User: The target is a coil-containing protein from Bacteroidales, possibly just one domain of it, and the binder is a nanobody.

Target sequence: MKYKKATLQKRLERLEESRSKENARLTRVANNIGWGAGMRRTKCTPSFAKLDSIDEKIRNVKRLLAECED

Starting nanobody: QVQLVESGGGSVQAGGSLRLSCAASGKTLSEYTVGWFRQAPGKEREGVAALDARIGRTYYADSVKGRFTVSLDNAKNTVYLQMNSLKPEDTALYYCAATRLDLIYPLREENYRYWGQGTQVTVSA

Here is the predicted structure of the unmutated complex.
């Protein structure tokens, strides 16, 4: 099944929006725990699982876009 | 999980060039922000250059614009700092640092999670 380029571009745009929101959330967390300072030993490293999932989806959409003629 | 090892430091005369390397293991840097920082004796550590590898955006301190270039070799998982037209004022211990985040201020130290041990650059007059 072949996706239309415009549909893939719209999906990429929404994935980038979701990524931007998660990045901002993680930045606020990092500021609160003082990365590298050891301030909250039980909360030293936030989970990047959601960011990783979004980035995997972005990579897949970019791969599909590269298969489109342009 | 990300380990960073700097190399390529040394002594050169003013006007010379060096290329620093920051080899990463554990995770690929292709979706990381990588920064180069330096600290001269008796001074605060300062940001020199940074690369947001995910979007391909570079950042440079005013003191090094036009002389330094940051780049990534994805195959080697290594970030380079090409330093040209070196001046004695560039003498410092150079660190690479990395974070999974897109940063508003990539030349500031905050929110860089992983740090290398540093490599010395000495520029003689």
């Amino acid at each position: 099944m072949k996706y239309k380029k415009a549909t893939l571009q719209k999906r990429l745009e929404r994935l980038e929006e979701s990524r931007s929101k998660e990045n901002a959330r993680l930045t606020r967390v990092a500021n609160n725990i003082g990365w590298g300072a050891g301030m909250r030993r039980t909360k030293c490293t936030p989970s990047f699982a959601k960011l990783d999932s979004i980035d995997e989806k972005i990579r897949n959409v970019k791969r599909l876009l590269a298969e489109c003629e342009d | 999980q990300v380990q960073l090892v700097e190399s390529g430091g040394g002594s050169v005369q003013a006007g010379g060039s060096l290329r620093l390397s920051c080899a990463a293991s554990g995770k690929t840097l292709s979706e990381y922000t990588v920064g180069w920082f330096r600290q001269a004796p008796g001074k605060e550590r300062e940001g020199v250059a940074a690369l947001d590898a995910r979007i391909g955006r570079t950042y440079y301190a005013d003191s090094v614009k036009g002389r330094f270039t940051v780049s990534l070799d994805n195959a080697k998982n290594t970030v380079y700092l090409q330093m040209n037209s070196l001046k004695p004022e560039d003498t410092a211990l150079y660190y690479c640092a990395a974070t999974r985040l897109d940063l508003i201020y990539p030349l500031r130290e905050e929110n860089y999670r992983y740090w290398g041990q540093g490599t010395q650059v000495t520029v003689s007059a």

Where is the site?

Expert: It spans target helices bearing Arg19, Asn23, Leu26, Asn31, Asp52, Asp55 and Arg59, and loop residues including Trp35 and Phe48. Numbering is sequential along each chain, without an antibody scheme. All structures and binding outcomes here are computed, not measured. Each variant is compared with the parent, the best design so far.

User: What does Arg54Pro do in the nanobody's CDR2?

Expert: Predicted affinity falls sharply. Arg54 forms a salt bridge with target Glu16 and lies against target Arg19, despite their like charges. Proline removes that charge and reach and constrains the backbone, any of which may matter. The variant cannot be placed reliably.

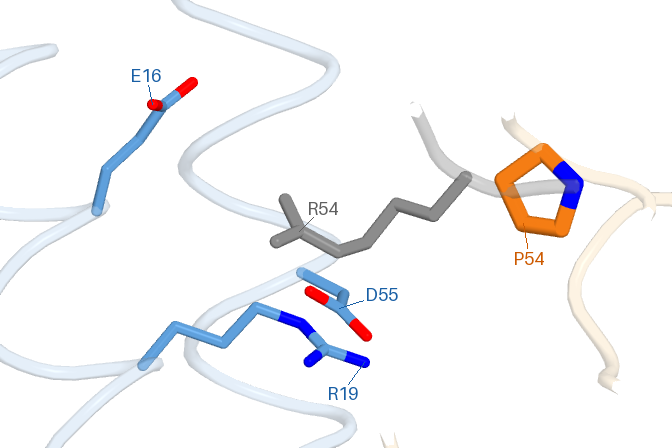
Arg54Pro near target Glu16, Arg19 and Asp55, with the old side chain gray, the new one orange and target residues blue. Here and below, any dashes link polar atoms that lie close in one sampled model; the text counts only contacts that most of the models share.

User: And Arg113Thr, in CDR3?

Expert: Predicted binding is essentially unchanged. Threonine keeps arginine's contact with target Trp35 but loses its hydrogen bond to target Thr45, while binder Leu101 leaves target Thr27 and Trp35. That hydrogen bond seems dispensable. The parent stays.

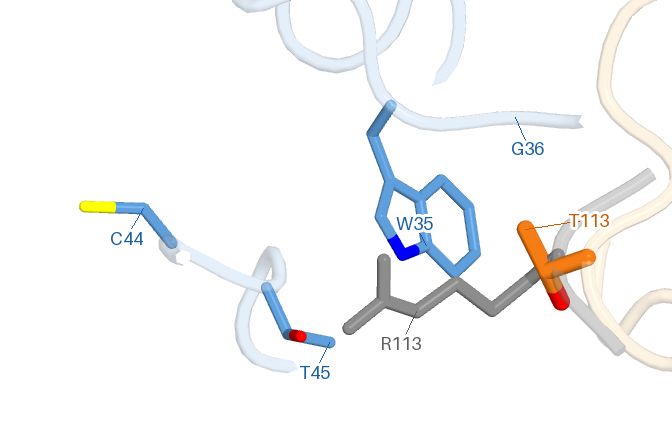
Arg113Thr beside target Trp35, Gly36 and Thr45.

User: What about Arg113Gly?

Expert: Predicted affinity rises, and this becomes the parent. Glycine only grazes target Trp35 and Gly36, but binder Thr99 and Tyr114 now meet Trp35, and binder Leu101 trades target Thr27 for Phe48. Removing the side chain may let neighboring residues settle against these aromatic rings.

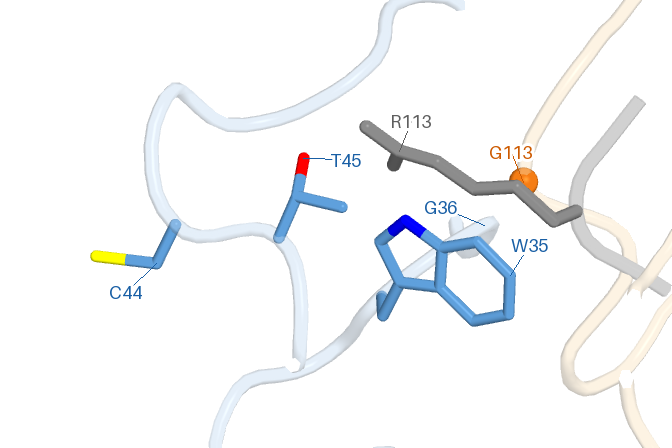
Arg113Gly beside target Trp35, Gly36 and Thr45.

User: Arg100Asn with Tyr114Leu, both in CDR3?

Expert: The calculation strongly disfavors the pair and finds no dependable pose. Binder Arg100 lies along target Phe48 and Leu51 and forms salt bridges with Asp52 and Asp55. Asparagine is shorter and neutral, while leucine removes the ring resting on target Trp35. Either loss could be responsible.

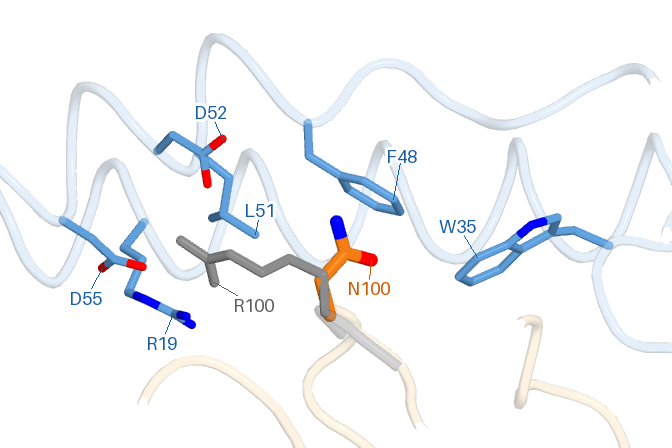
Arg100Asn laid onto the earlier design's pose, near target Phe48, Leu51, Asp52 and Asp55.

User: How does Thr99Asp with Asn111Gln fare?

Expert: Predicted binding is greatly reduced, and the placement is uncertain. Aspartate puts a charge where binder Thr99 touches target Trp35, and glutamine lengthens the CDR3 amide that hydrogen-bonds to target Asn31. Their effects cannot be separated.

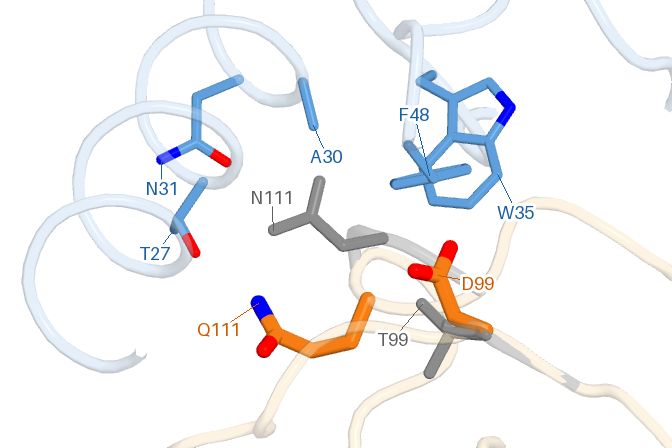
Asn111Gln and Thr99Asp laid onto the earlier design's pose, near target Asn31, Trp35 and Phe48.

User: Leu101Val with Gly113Ala?

Expert: Predicted affinity is much lower. Leucine reaches target Leu26, Trp35 and Phe48, whereas the shorter valine meets Asn23 and Leu26. Ala113 and binder Tyr114 now touch Phe48, but Tyr114 and Thr99 both leave Trp35. Poorer coverage of that tryptophan is a plausible cause, through either mutation.

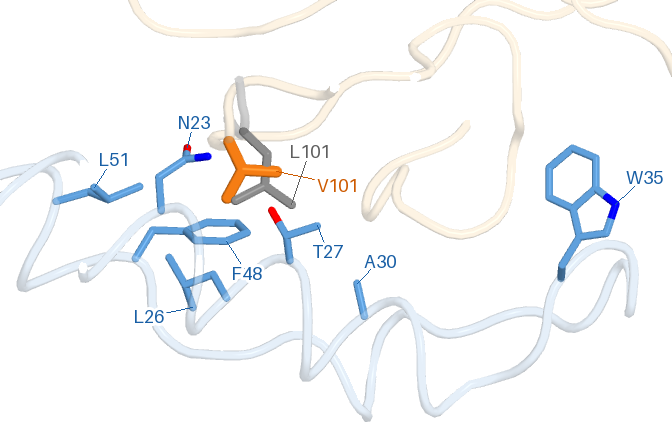
Leu101Val among target Asn23, Leu26, Trp35 and Phe48.

User: What happens with Asn111Arg and Tyr114Leu?

Expert: Predicted affinity drops steeply. Arg111 keeps the hydrogen bond to target Asn31, adds one to the Trp35 backbone and touches Ala30, and binder Lys27 gains a salt bridge with target Asp52. However, Leu114 has no lasting contact, binder Thr99 leaves Trp35 and Leu101 leaves Phe48. The polar gains apparently cannot replace the lost packing.

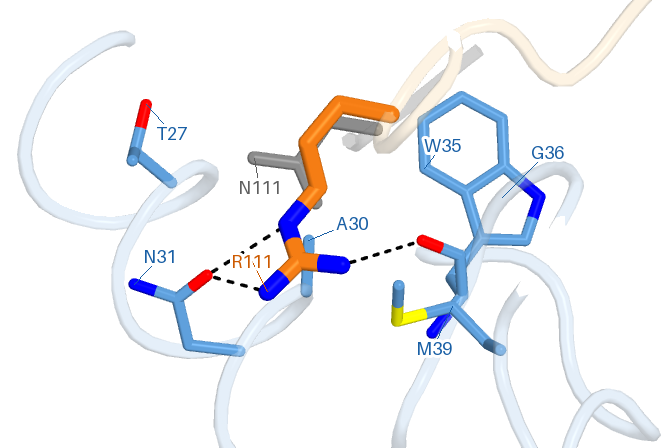
Asn111Arg near target Ala30, Asn31 and Trp35.

User: Arg100Glu with Asp102Pro?

Expert: This variant is heavily disfavored by the calculation, with no trustworthy pose. Glutamate would bring a negative charge toward target Asp52 and Asp55. Proline removes the charge that pairs binder Asp102 with target Arg19, and may disturb its backbone hydrogen bond to target Asn23.

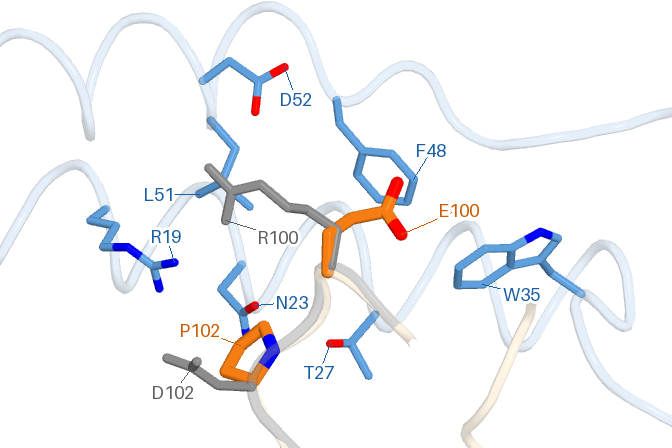
Arg100Glu and Asp102Pro laid onto the earlier design's pose, near target Arg19, Asn23 and Asp52.

User: And Arg54Tyr with Thr99Phe?

Expert: Predicted binding is sharply reduced. Tyrosine cannot form arginine's salt bridge with target Glu16, and phenylalanine may crowd the spot where threonine meets target Trp35. Without a reliable model of the complex, both explanations are tentative.

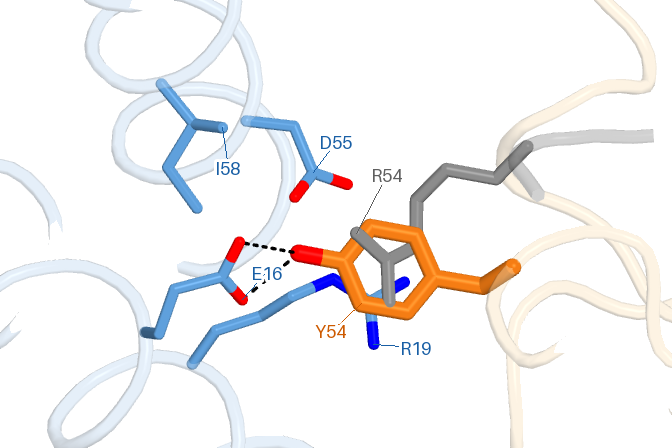
Arg54Tyr near target Glu16, Arg19 and Asp55.

User: What does Arg100Thr do alone?

Expert: Predicted affinity falls a long way, and no convincing pose emerges. This isolates the position. Threonine has neither the length to follow target Phe48 and Leu51 nor the charge to pair with Asp52 and Asp55. Arginine's combination probably outweighs its proximity to the positive target Arg19.

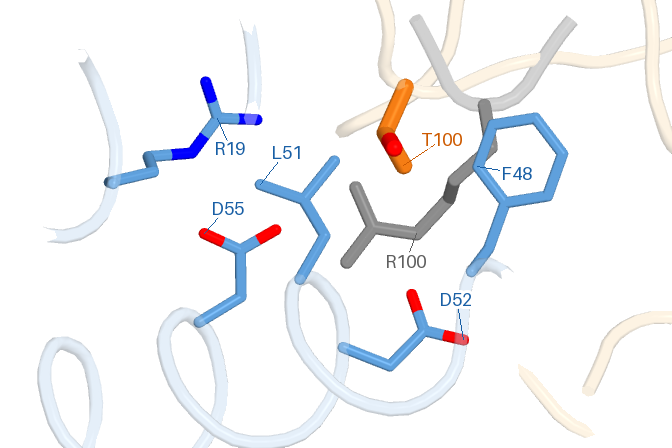
Arg100Thr near target Phe48, Leu51, Asp52 and Asp55.

User: Thr99Ser with Leu101Asp?

Expert: Predicted affinity is far lower, with the binder's position unresolved. Serine drops a methyl group beside target Trp35, and aspartate puts a charge among target Leu26, Trp35 and Phe48. Burying charge is generally costly, though neither mutation is isolated here.

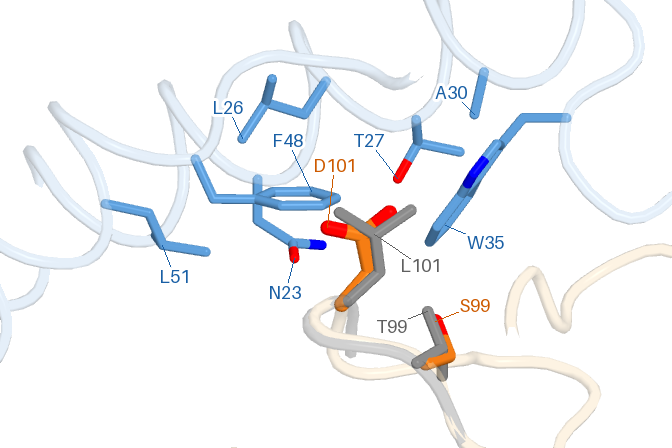
Leu101Asp and Thr99Ser laid onto the earlier design's pose, near target Leu26, Trp35 and Phe48.

User: How about Ile55Thr, in CDR2, with Thr99Val?

Expert: The calculation disfavors this strongly and cannot settle on a pose. Binder Ile55 has no persistent target contact, and valine closely matches threonine's shape beside target Trp35, though it lacks the hydroxyl. The contacts do not explain so large a loss.

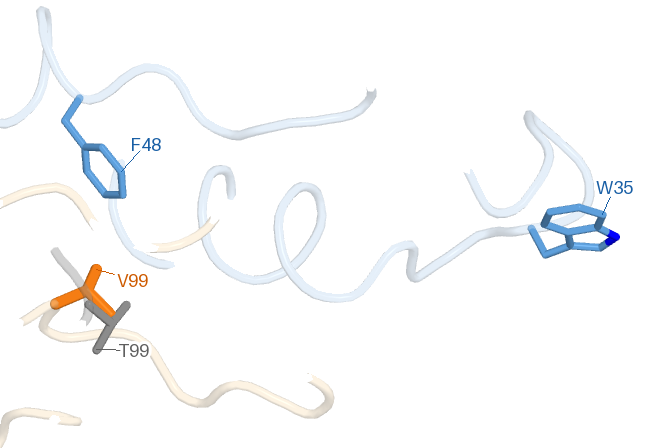
Thr99Val beside target Trp35 and Phe48.

User: Asn111Arg with Tyr114Arg?

Expert: Predicted affinity falls. Arg111 again hydrogen-bonds to target Asn31 and the Trp35 backbone, but Arg114 does not hold tyrosine's contact with Trp35, and binder Thr99 loses it too. The drop is smaller than with Leu114, perhaps because binder Leu101 stays on target Phe48.

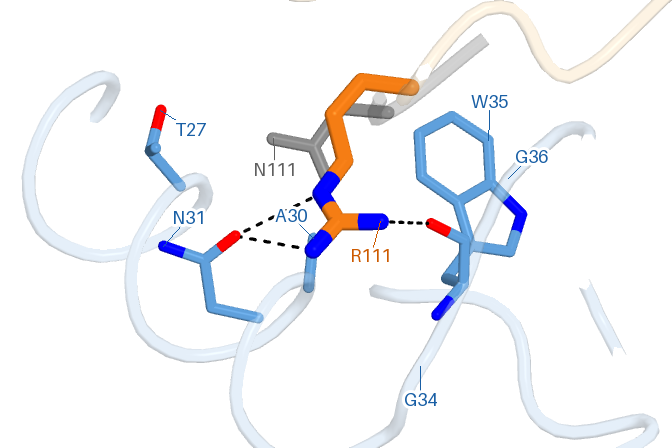
Asn111Arg near target Ala30, Asn31 and Trp35.

User: What of Glu31Asp, in CDR1, with Tyr114Trp?

Expert: Predicted binding is improved, and both mutations pass into the new parent. Asp31 keeps the salt bridge with target Arg59 and no longer presses against Asp55, though it remains near that acid and now Asp52. Trp114 spans target Trp35 and Phe48, while binder Leu101 leaves Trp35. The larger ring may suit this aromatic patch, but either mutation could supply the gain.

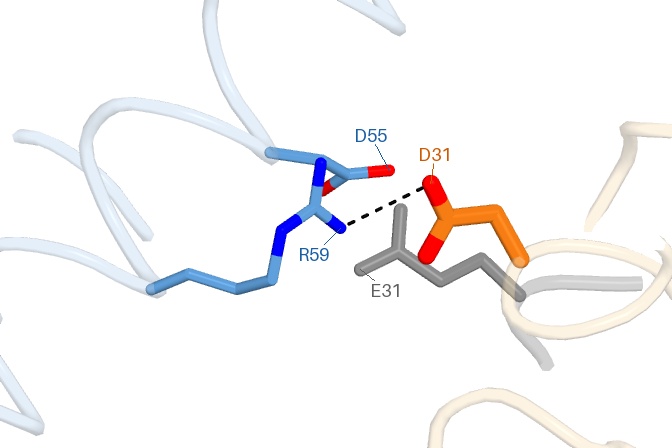
Glu31Asp near target Asp55 and Arg59.

User: Asp31Asn with Arg100Leu?

Expert: Predicted affinity is much lower, and no pose is dependable. Leucine could suit target Phe48 and Leu51, but cannot pair with Asp52 and Asp55. Asparagine likewise gives up the salt bridge with target Arg59. Losing these charge pairs is a likely cause.

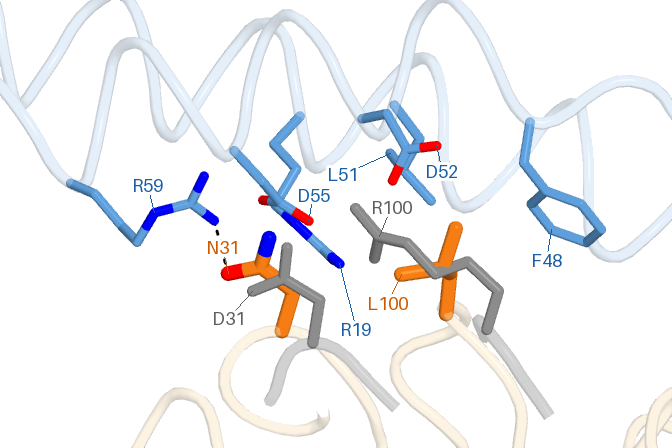
Arg100Leu and Asp31Asn near target Phe48, Asp52, Asp55 and Arg59.

User: And Arg54Asn with Asn111Tyr?

Expert: Predicted binding is reduced. Asn54 only brushes target Arg19, which arginine lies against. Tyr111 contacts target Thr27, Ala30 and Asn31, but loses the hydrogen bond to Asn31 and this parent's backbone bond to target Gly36. The added surface seems insufficient to offset those losses.

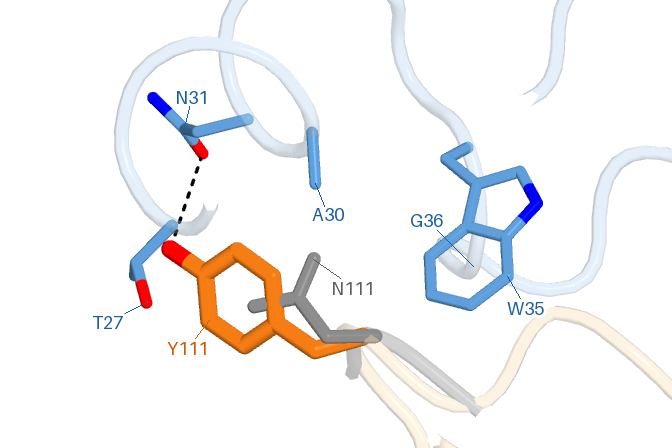
Asn111Tyr near target Thr27, Ala30, Asn31 and Gly36.

User: Arg100Tyr with Asp102Glu?

Expert: Predicted affinity falls markedly, leaving no credible pose. Tyrosine lacks the positive charge facing target Asp52 and Asp55. Glutamate keeps the charge that meets target Arg19, on a longer arm. The result fits the other Arg100 replacements, although glutamate may contribute.

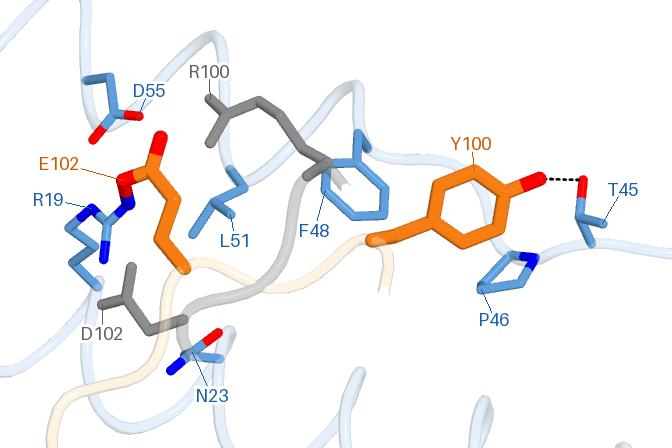
Arg100Tyr and Asp102Glu near target Arg19, Asn23, Phe48 and Asp55.

User: Which design is best overall?

Expert: The one carrying Glu31Asp, Arg113Gly and Tyr114Trp. Its predicted affinity is far higher than the starting nanobody's, and its modelled interface is moderately confident. In that model, the Gly113 backbone hydrogen-bonds to target Arg41, and framework Arg45 and Trp115 touch target Met39.

Its sequence: QVQLVESGGGSVQAGGSLRLSCAASGKTLSDYTVGWFRQAPGKEREGVAALDARIGRTYYADSVKGRFTVSLDNAKNTVYLQMNSLKPEDTALYYCAATRLDLIYPLREENYGWWGQGTQVTVSA

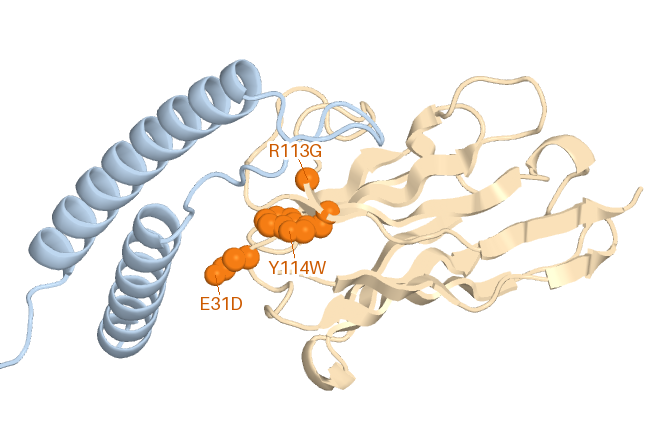
The whole final complex, with the target pale blue, the binder pale orange and side chains that differ from the start as orange spheres.

User: What does this target want from a binder?

Expert: The predictions favor a CDR3 that covers the target's hydrophobic patch and matches the nearby charges. On the binder, that means arginine at 100 for target Asp52 and Asp55, and glycine at 113, apparently making room for its neighbors. Arg54 beside target Arg19 is also favored over proline.

With less certainty, since these positions change only in pairs, they favor binder Leu101 against target Leu26 and Phe48, a large aromatic at 114 across Trp35 and Phe48, and Thr99 beside Trp35. They also support acids at binder 31 and 102, facing target Arg59 and Arg19, and Asn111 bonding to target Asn31.

The calculations argue against removing the positive charge at binder 100, putting acids into the hydrophobic patch, or trading packing around target Trp35 and Phe48 for extra polar contacts.